Interviewer: We start from a 94-residue minibinder against a type II toxin-antitoxin system HicA family toxin from Actinomycetes.

The target is: MVQVPGFRAMSGKDMLALLERELGYVVVKGRGKGSHQILRSPGRPQLTWALGKRDLAPVEVRKILVKDVGLTLEEAKEVIERG

The starting design is: SEYEELYKESKSMSKEEIAKLFAEQQEKLYALADKVEDIKDKAERERRKDLYIRKAKAFRAFILRVIKEGKIPELYPYVREQKEAYRVFMRDLQ

In silico complex, binder last:
Amino acid sequence: MVQVPGFRAMSGKDMLALLERELGYVVVKGRGKGSHQILRSPGRPQLTWALGKRDLAPVEVRKILVKDVGLTLEEAKEVIERG
Amino acid sequence: SEYEELYKESKSMSKEEIAKLFAEQQEKLYALADKVEDIKDKAERERRKDLYIRKAKAFRAFILRVIKEGKIPELYPYVREQKEAYRVFMRDLQ
């Protein structure tokens, strides 16, 4: 059986839960503007999170974990597998 | 083209090796797209955007060629992934 390596689509809700559970992000209550919130995790980059984001394509999931959070490709794949 | 040598090499690869090759090449395109999005100079960003478009088109043709000639339709998800990556790049690089 050929394994299809890479990232899969996720709902925005599931992605936020994964960031919270696996990477320690929390939503910072306070001065949000419009449809955006701020996420923070000790020792990790701050993220701007769009409220109401419905579905994320695989490339978008990768972009969040690798580009925005700064995980290596291997770390990002491990995080996805745990979630 | 840059993919012609990879195509020749793919003829001796298993389906699993080909899938890994597709994933590795797709990751190179993801990395290129990330770099293009970070370019601040508008003229340079447009030049690099054009480079991404050419490489993405060539890569998609390469995947299709390998799948068709090798009769490995189970790898068509890589074609869909590349199409979606292209759409997201064009959307986000407005």

How does it sit?

Designer: Every structure and effect on binding here is computed, not measured. Binder helices 2 and 4 form the interface. The binder's Glu27, Asp34, Glu37, Asp38 and Asp92 pair with a basic patch, target Arg62, Lys63 and Lys67. Binder Tyr30, Ala85 and Val88 cover target Val59, and the target's N-terminal loop rests against both helices.

Interviewer: Binder Glu27 and Asp34 form salt bridges with target Arg62, Tyr30 lies against it, and Glu74 grazes target Val2. Should E27T+Y30F+D34Q+E74V be considered a gain-of-binding variant?

Designer: No, it is predicted to lose binding heavily, with no reliable pose. Removing both acidic partners of that arginine is a plausible cause, though the substitutions aren't separated.

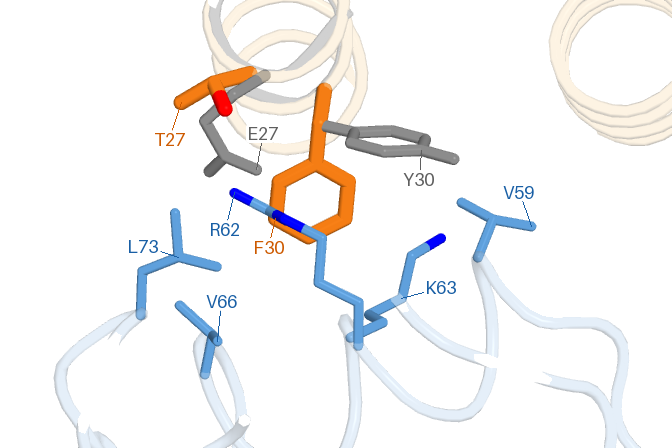
Y30F and E27T are overlaid on the parent's pose near target Val59, Arg62 and Leu73, with old side chains gray, new ones orange and target residues blue. Throughout, dashed lines are the polar contacts of just the one model drawn; only those that persist from model to model count as bonds in the text.

Interviewer: Binder Glu16 grazes target Val2, Asp38 pairs with target Lys67, Val88 covers target Val59 and Glu60, and Arg91 pairs with that glutamate. Does E16A+D38L+V88L+R91M favour or disfavour binding?

Designer: It strongly disfavours predicted binding, and no convincing complex forms. Greasy side chains probably cannot stand in for the salt bridges, and leucine may crowd the valine's site.

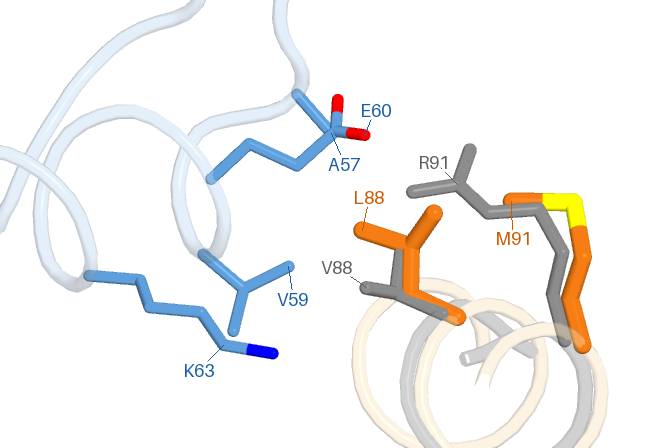
V88L and R91M are overlaid on the parent's pose beside target Val59 and Glu60.

Interviewer: E16K+E37K+E84A changes binder Glu16 again, along with Glu37, which bridges target Lys63 and Lys67, and Glu84, which rests on target Ala57. Does it push affinity up or down?

Designer: Far down in the prediction, leaving the placement uncertain. Of the three changes, I suspect the charge reversal at 37, which would face two target lysines with another lysine.

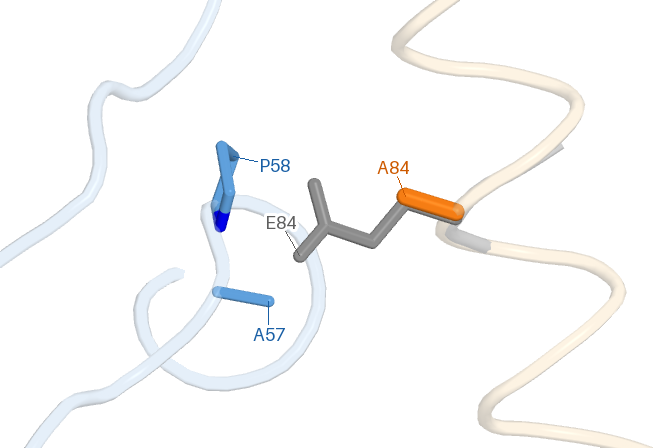
E84A is overlaid on the parent's pose beside target Ala57 and Pro58.

Interviewer: Binder Ala19 skims the target's N-terminal loop, Tyr30 covers target Val59 and Arg62, and Arg91 pairs with target Glu60. Is A19L+Y30E+R91Y a poorer binder than the parent?

Designer: Yes, it is modelled as far poorer. Without a dependable pose, I can't distinguish crowding at the loop from losing the ring or the salt bridge.

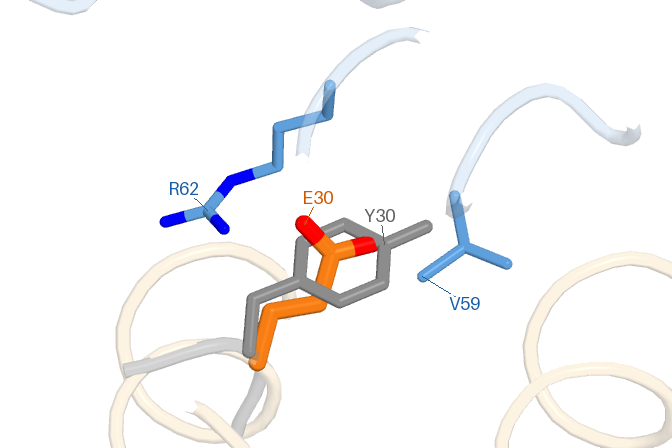
Y30E from this combination is overlaid on the parent's pose near target Val59 and Arg62.

Interviewer: What is your verdict on Y30E alone, replacing the ring over target Val59 and Arg62: a help, a hindrance, or neither?

Designer: A large predicted hindrance, enough by itself to leave no settled pose. An acid near arginine sounds attractive, but glutamate probably cannot replace the broad surface that tyrosine lays over the valine and the arginine's stalk.

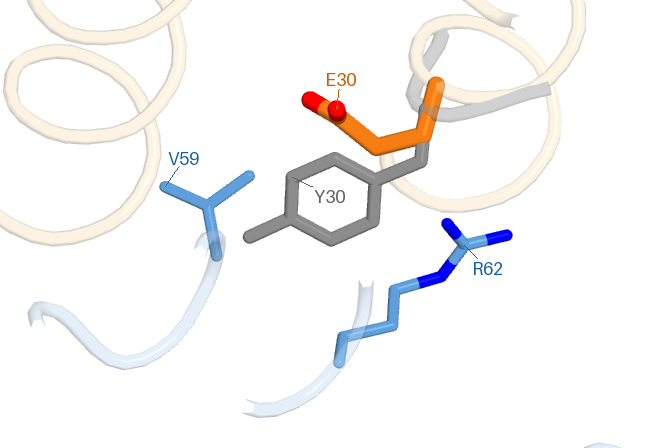
Y30E alone is overlaid on the parent's pose near target Val59 and Arg62.

Interviewer: I'm deciding whether to order A31V+D50N+A61K. Binder Ala31 just reaches target Arg62, while Asp50 and Ala61 in helix 3 make no lasting contact. Does it bind better or worse?

Designer: Better, by prediction, so it becomes the parent. Val31 still only brushes that arginine and the others stay out of contact, so the contacts don't explain the gain.

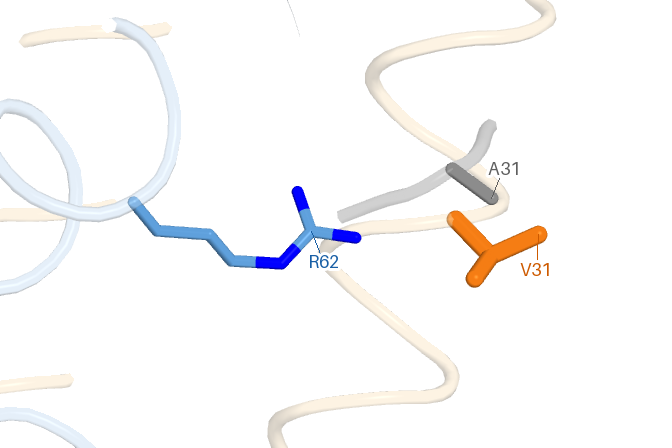
A31V is shown beside target Arg62.

Interviewer: In K8E+Y30L+E37D+P77E, binder Lys8 and Pro77 have no regular target partner, Tyr30 lies over target Val59 and Arg62, and Glu37 pairs with target Lys63 and Lys67. Is this a gain-of-binding variant?

Designer: No, predicted binding falls steeply and the binder finds no clear position. Leucine may cover less than the ring does, and the shorter aspartate may struggle to reach both lysines, but neither change is tested alone.

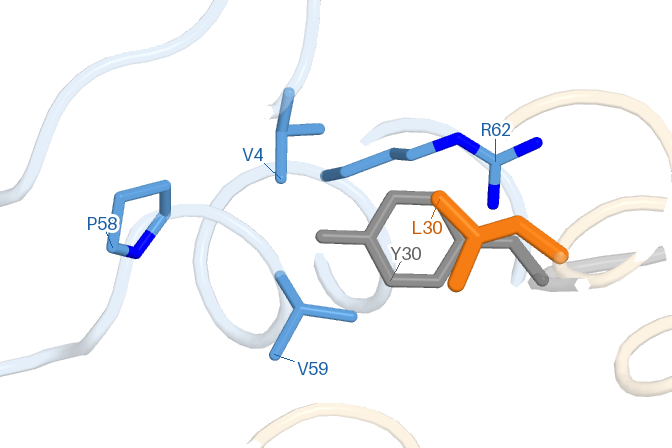
Y30L is shown near target Val4, Pro58, Val59 and Arg62.

Interviewer: Binder Asp34 forms a salt bridge with target Arg62. Comment on whether D34N favours or disfavours binding.

Designer: It is expected to disfavour binding, so the parent stays. Asn34 gives up the bridge and leans on target Lys67, as does binder Glu37. Binder Tyr78 moves its hydrogen bond from the target backbone at Pro5 to Gln3, and binder Glu81 shifts from target Pro58 to Pro5. Asparagine is nearly the size of aspartate, so charge is probably what matters.

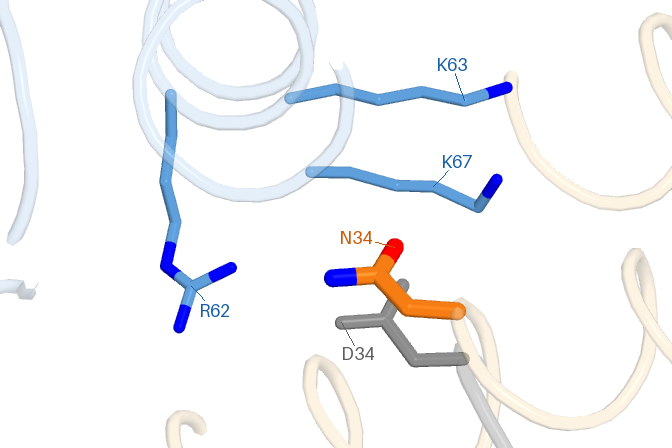
D34N is shown beside target Arg62, Lys63 and Lys67.

Interviewer: Y30W+E37Y+E81A+D92L changes the binder's ring over target Val59 and three of its acids: Glu37 and Asp92, paired with the target's lysines, and Glu81, against target Pro58. Does affinity go up or down?

Designer: Neither direction, the prediction suggests, and the parent is kept. The binder docks differently, though. Trp30 lies against target Arg40 and Gln46, hydrogen bonding to the latter, and Ala81 meets target Pro45 and Gln46. Tyr37 and Leu92 both touch target Arg31, with the leucine also reaching target Lys33. Because this is another surface, the tie doesn't show that the original site tolerates these substitutions.

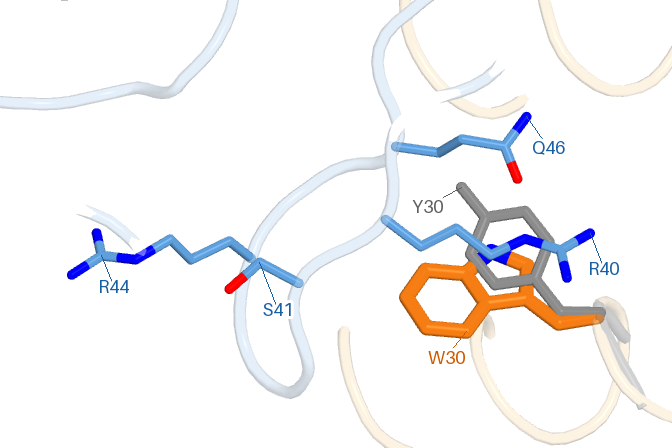
Y30W is shown near target Arg40, Arg44 and Gln46, with the parent overlaid on the new pose.

Interviewer: E81D shortens the acid in binder helix 4 that rests on target Pro58. Is that a help, a hindrance, or neither?

Designer: A predicted help, and it is carried into the parent. Asp81 keeps the proline contact, while binder Glu27 gains packing against target Arg62. The shorter side chain may let the helices settle more snugly without giving up any negative charge.

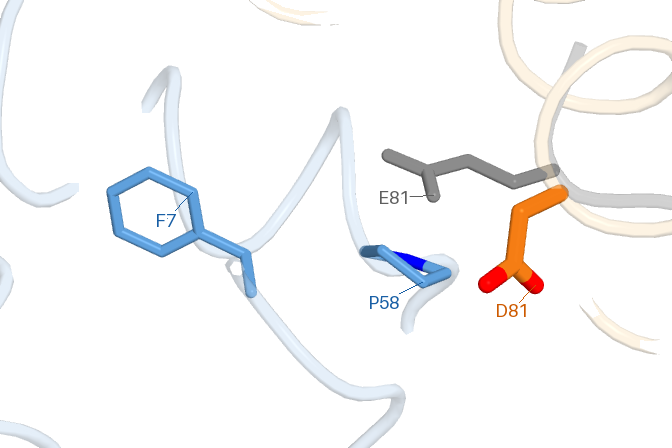
E81D is shown beside target Phe7 and Pro58.

Interviewer: Binder Lys20 grazes target Pro5, Ala23 sits against that proline, and Asp38 pairs with target Lys67. Is K20F+A23H+D38K a poorer binder than the parent?

Designer: Yes, far poorer as computed, with no trustworthy arrangement of the two chains. Histidine may be too large for the alanine's place, and lysine at 38 would turn an attraction into a repulsion. Either could contribute, as could the added phenylalanine.

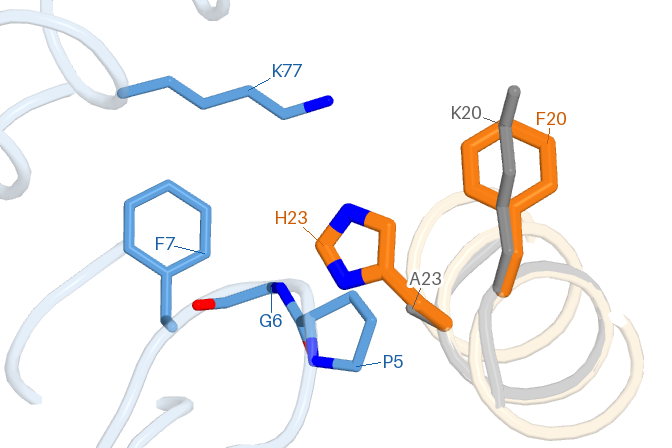
K20F and A23H are overlaid on the parent's pose near target Pro5, Gly6 and Phe7.

Interviewer: Suppose I order D34Q+E74M+L75W. Binder Asp34 pairs with target Arg62 and touches target Lys67, while Glu74 and Leu75 have no persistent contact in this parent. Does it bind better or worse?

Designer: Worse; modelled binding drops. The binder takes a different pose, where Gln34 only skims target Gln46 and neither Met74 nor Trp75 finds a lasting partner. That fits a need for the charge at 34, though the other substitutions may play a part.

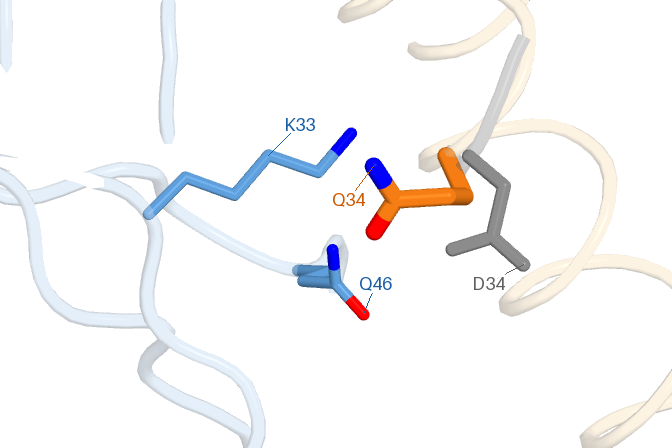
D34Q is shown near target Lys33 and Gln46, with the parent overlaid on the new pose.

Interviewer: Binder Glu27 and Asp34 both hold target Arg62, Glu27 also touches target Leu73, and Glu84 rests on target Ala57. Should E27D+D34L+E84D count as a gain-of-binding variant?

Designer: No, it is predicted to lose binding. Asp27 still touches target Leu73 but pairs with target Lys77, Leu34 only brushes target Val66 and Lys67, and Asp84 stays on the alanine. Binder Asp81 leaves target Pro58 to pair with Arg62. Binder Tyr30 gains contact with target Val66, and binder Tyr78 trades its hydrogen bond to target Pro5 for packing. The rearrangement apparently doesn't repay the loss of the arginine's original partners.

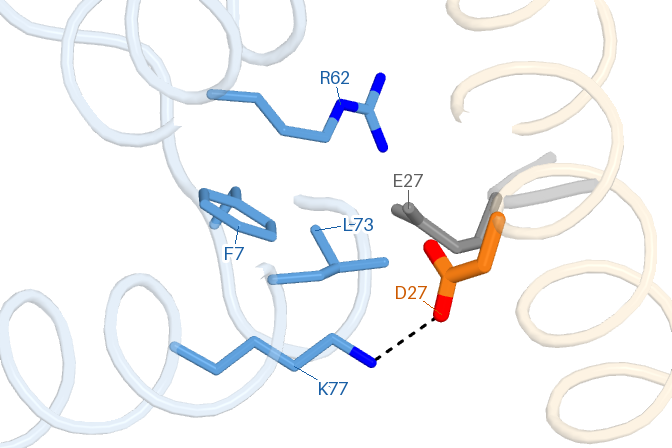
E27D is shown among target Phe7, Arg62, Leu73 and Lys77.

Interviewer: Binder Ala23 meets target Pro5, Asp34 and Glu37 pair with the basic patch, and Val88 covers target Val59 and Glu60. Does A23K+D34F+E37L+V88L favour or disfavour binding?

Designer: It sharply disfavours binding in the prediction, and no pose stands out. Two acids facing positive charges become hydrophobic while two compact residues grow, so lost salt bridges and crowding are both plausible.

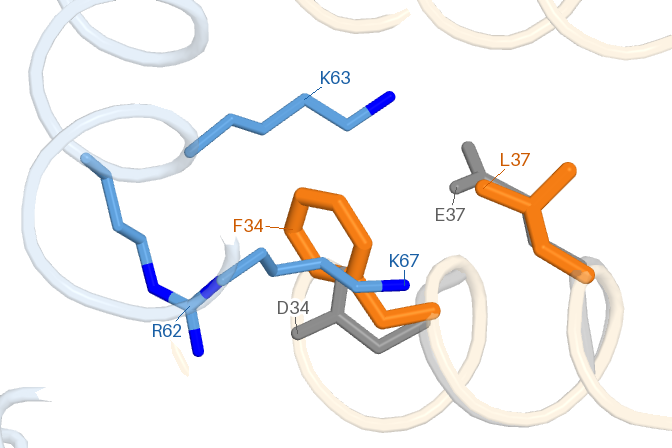
D34F and E37L are overlaid on the parent's pose beside target Arg62, Lys63 and Lys67.

Interviewer: I'd welcome your opinion on D34Q+E74D+E84F. Binder Asp34 pairs with target Arg62, Glu74 has no regular partner, and Glu84 touches target Ala57. Does it push affinity up or down?

Designer: A long way down, as modelled, with the docking unresolved. Glutamine cannot form the salt bridge, and phenylalanine may fit poorly against the target's loop, but I can't divide the loss between them.

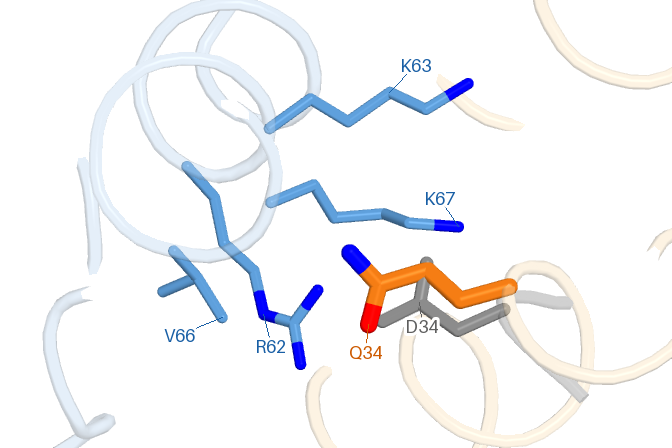
D34Q is overlaid on the parent's pose near target Arg62, Lys63, Val66 and Lys67.

Interviewer: Is E27Q+E84F+V88R a poorer binder than the parent? It replaces binder Glu27 at target Arg62 and Leu73, Glu84 at target Ala57, and Val88 at target Val59 and Glu60.

Designer: Yes, it is expected to be much poorer, and there is no credible pose to inspect. Arginine might seem suited to the target's glutamate, but it would also put a long, charged side chain against the valine. Neutralising position 27 and adding a ring at 84 may compound that.

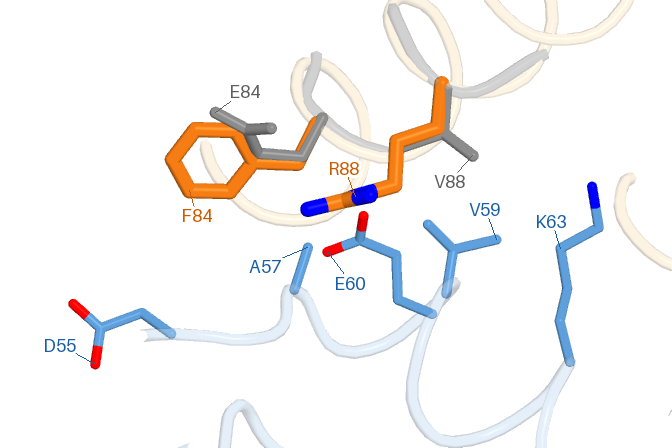
V88R and E84F are overlaid on the parent's pose near target Ala57, Val59 and Glu60.

Interviewer: Binder Ser12, Arg48 and Pro77, in helices 1, 3 and 4, make no sustained contact with the target. Is S12T+R48Q+P77Q a help, a hindrance, or neither?

Designer: A help to predicted binding, and this is the new parent. None of the new residues holds a contact either, so the interface offers no direct explanation. Replacing proline may steady helix 4, and removing an arginine may suit a basic target surface, but both ideas are conjecture.

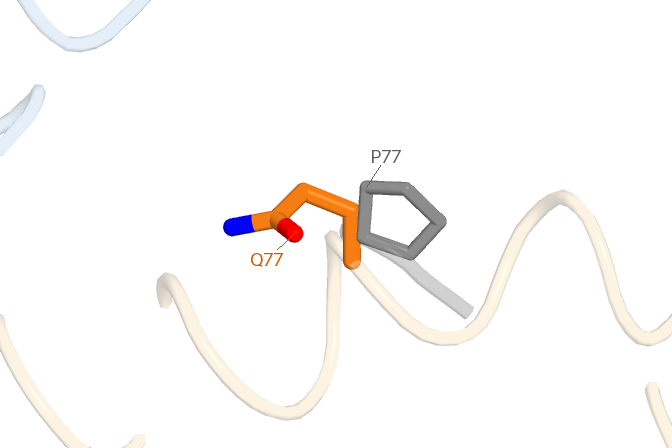
P77Q is shown with no target residue near enough to be drawn.

Interviewer: I'm considering K15A+Q26M+A58G+G70R. In this parent, binder Lys15 and Gln26 in helix 2 and Ala58 and Gly70 in helix 3 all lack a consistent target contact. Does it bind better or worse?

Designer: Better; computed binding improves, and the substitutions are kept. Ala15 now rests on target Val2, while the other three still have no lasting partner. Binder Ile72 also meets that valine, and binder Gln77 and Tyr78 settle against target Val4. The target's hydrophobic N-terminal loop seems better enclosed, although no single substitution can take the credit.

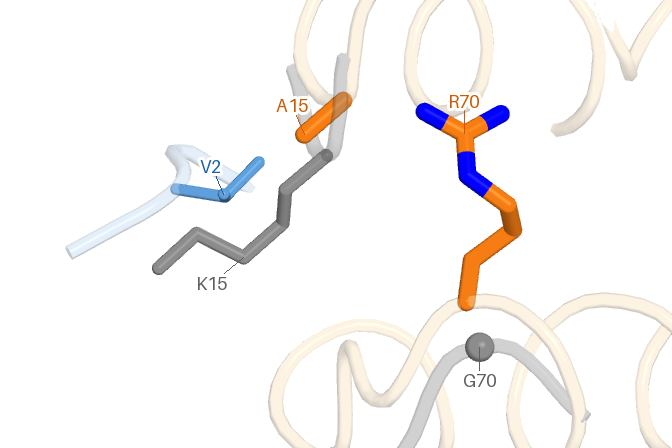
K15A and G70R are shown with target Val2.

Interviewer: Which design is the best overall?

Designer: That last variant, which is predicted to bind far better than the start, with a confidently modelled interface. It carries A31V+D50N+A61K, E81D, S12T+R48Q+P77Q and K15A+Q26M+A58G+G70R.

Its sequence is: SEYEELYKESKTMSAEEIAKLFAEQMEKLYVLADKVEDIKDKAERERQKNLYIRKAKGFRKFILRVIKERKIPELYQYVRDQKEAYRVFMRDLQ

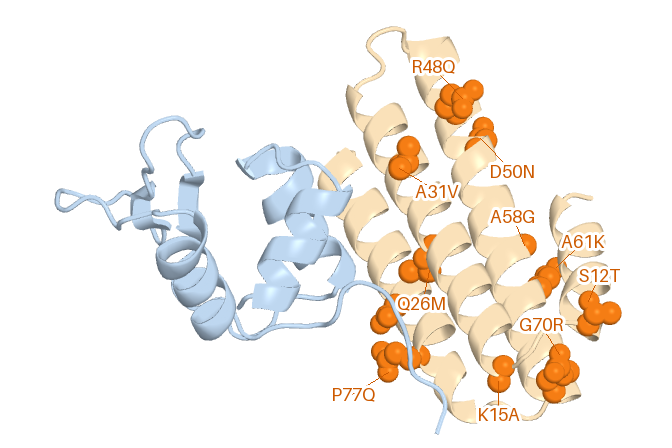
The whole final complex is shown with the target pale blue, the binder pale orange and the side chains that differ from the start as orange spheres.

Interviewer: So what does this target want from a binder?

Designer: The predictions favour acids facing its basic helix: binder Glu27 and Asp34 for target Arg62, and binder Glu37, Asp38 and Asp92 for target Lys63 and Lys67. They also favour nonpolar cover for target Val59, from the binder's aromatic Tyr30 and compact Ala85 and Val88, with binder Arg91 pairing with target Glu60 alongside. The clearest evidence is for Tyr30, Asp34 and the short acid at 81, since single substitutions test those positions.

At the target's N-terminal loop, the favoured design has small alanines at binder positions 15, 19 and 23, packing from Ile72 and Gln77, and Tyr78 hydrogen bonding to the target backbone. The predictions argue against neutralising or reversing the acids at the basic patch, removing the ring at 30, and combinations that enlarge 23 or 88. The predicted gains all come from keeping that core and changing residues at its edge or away from it.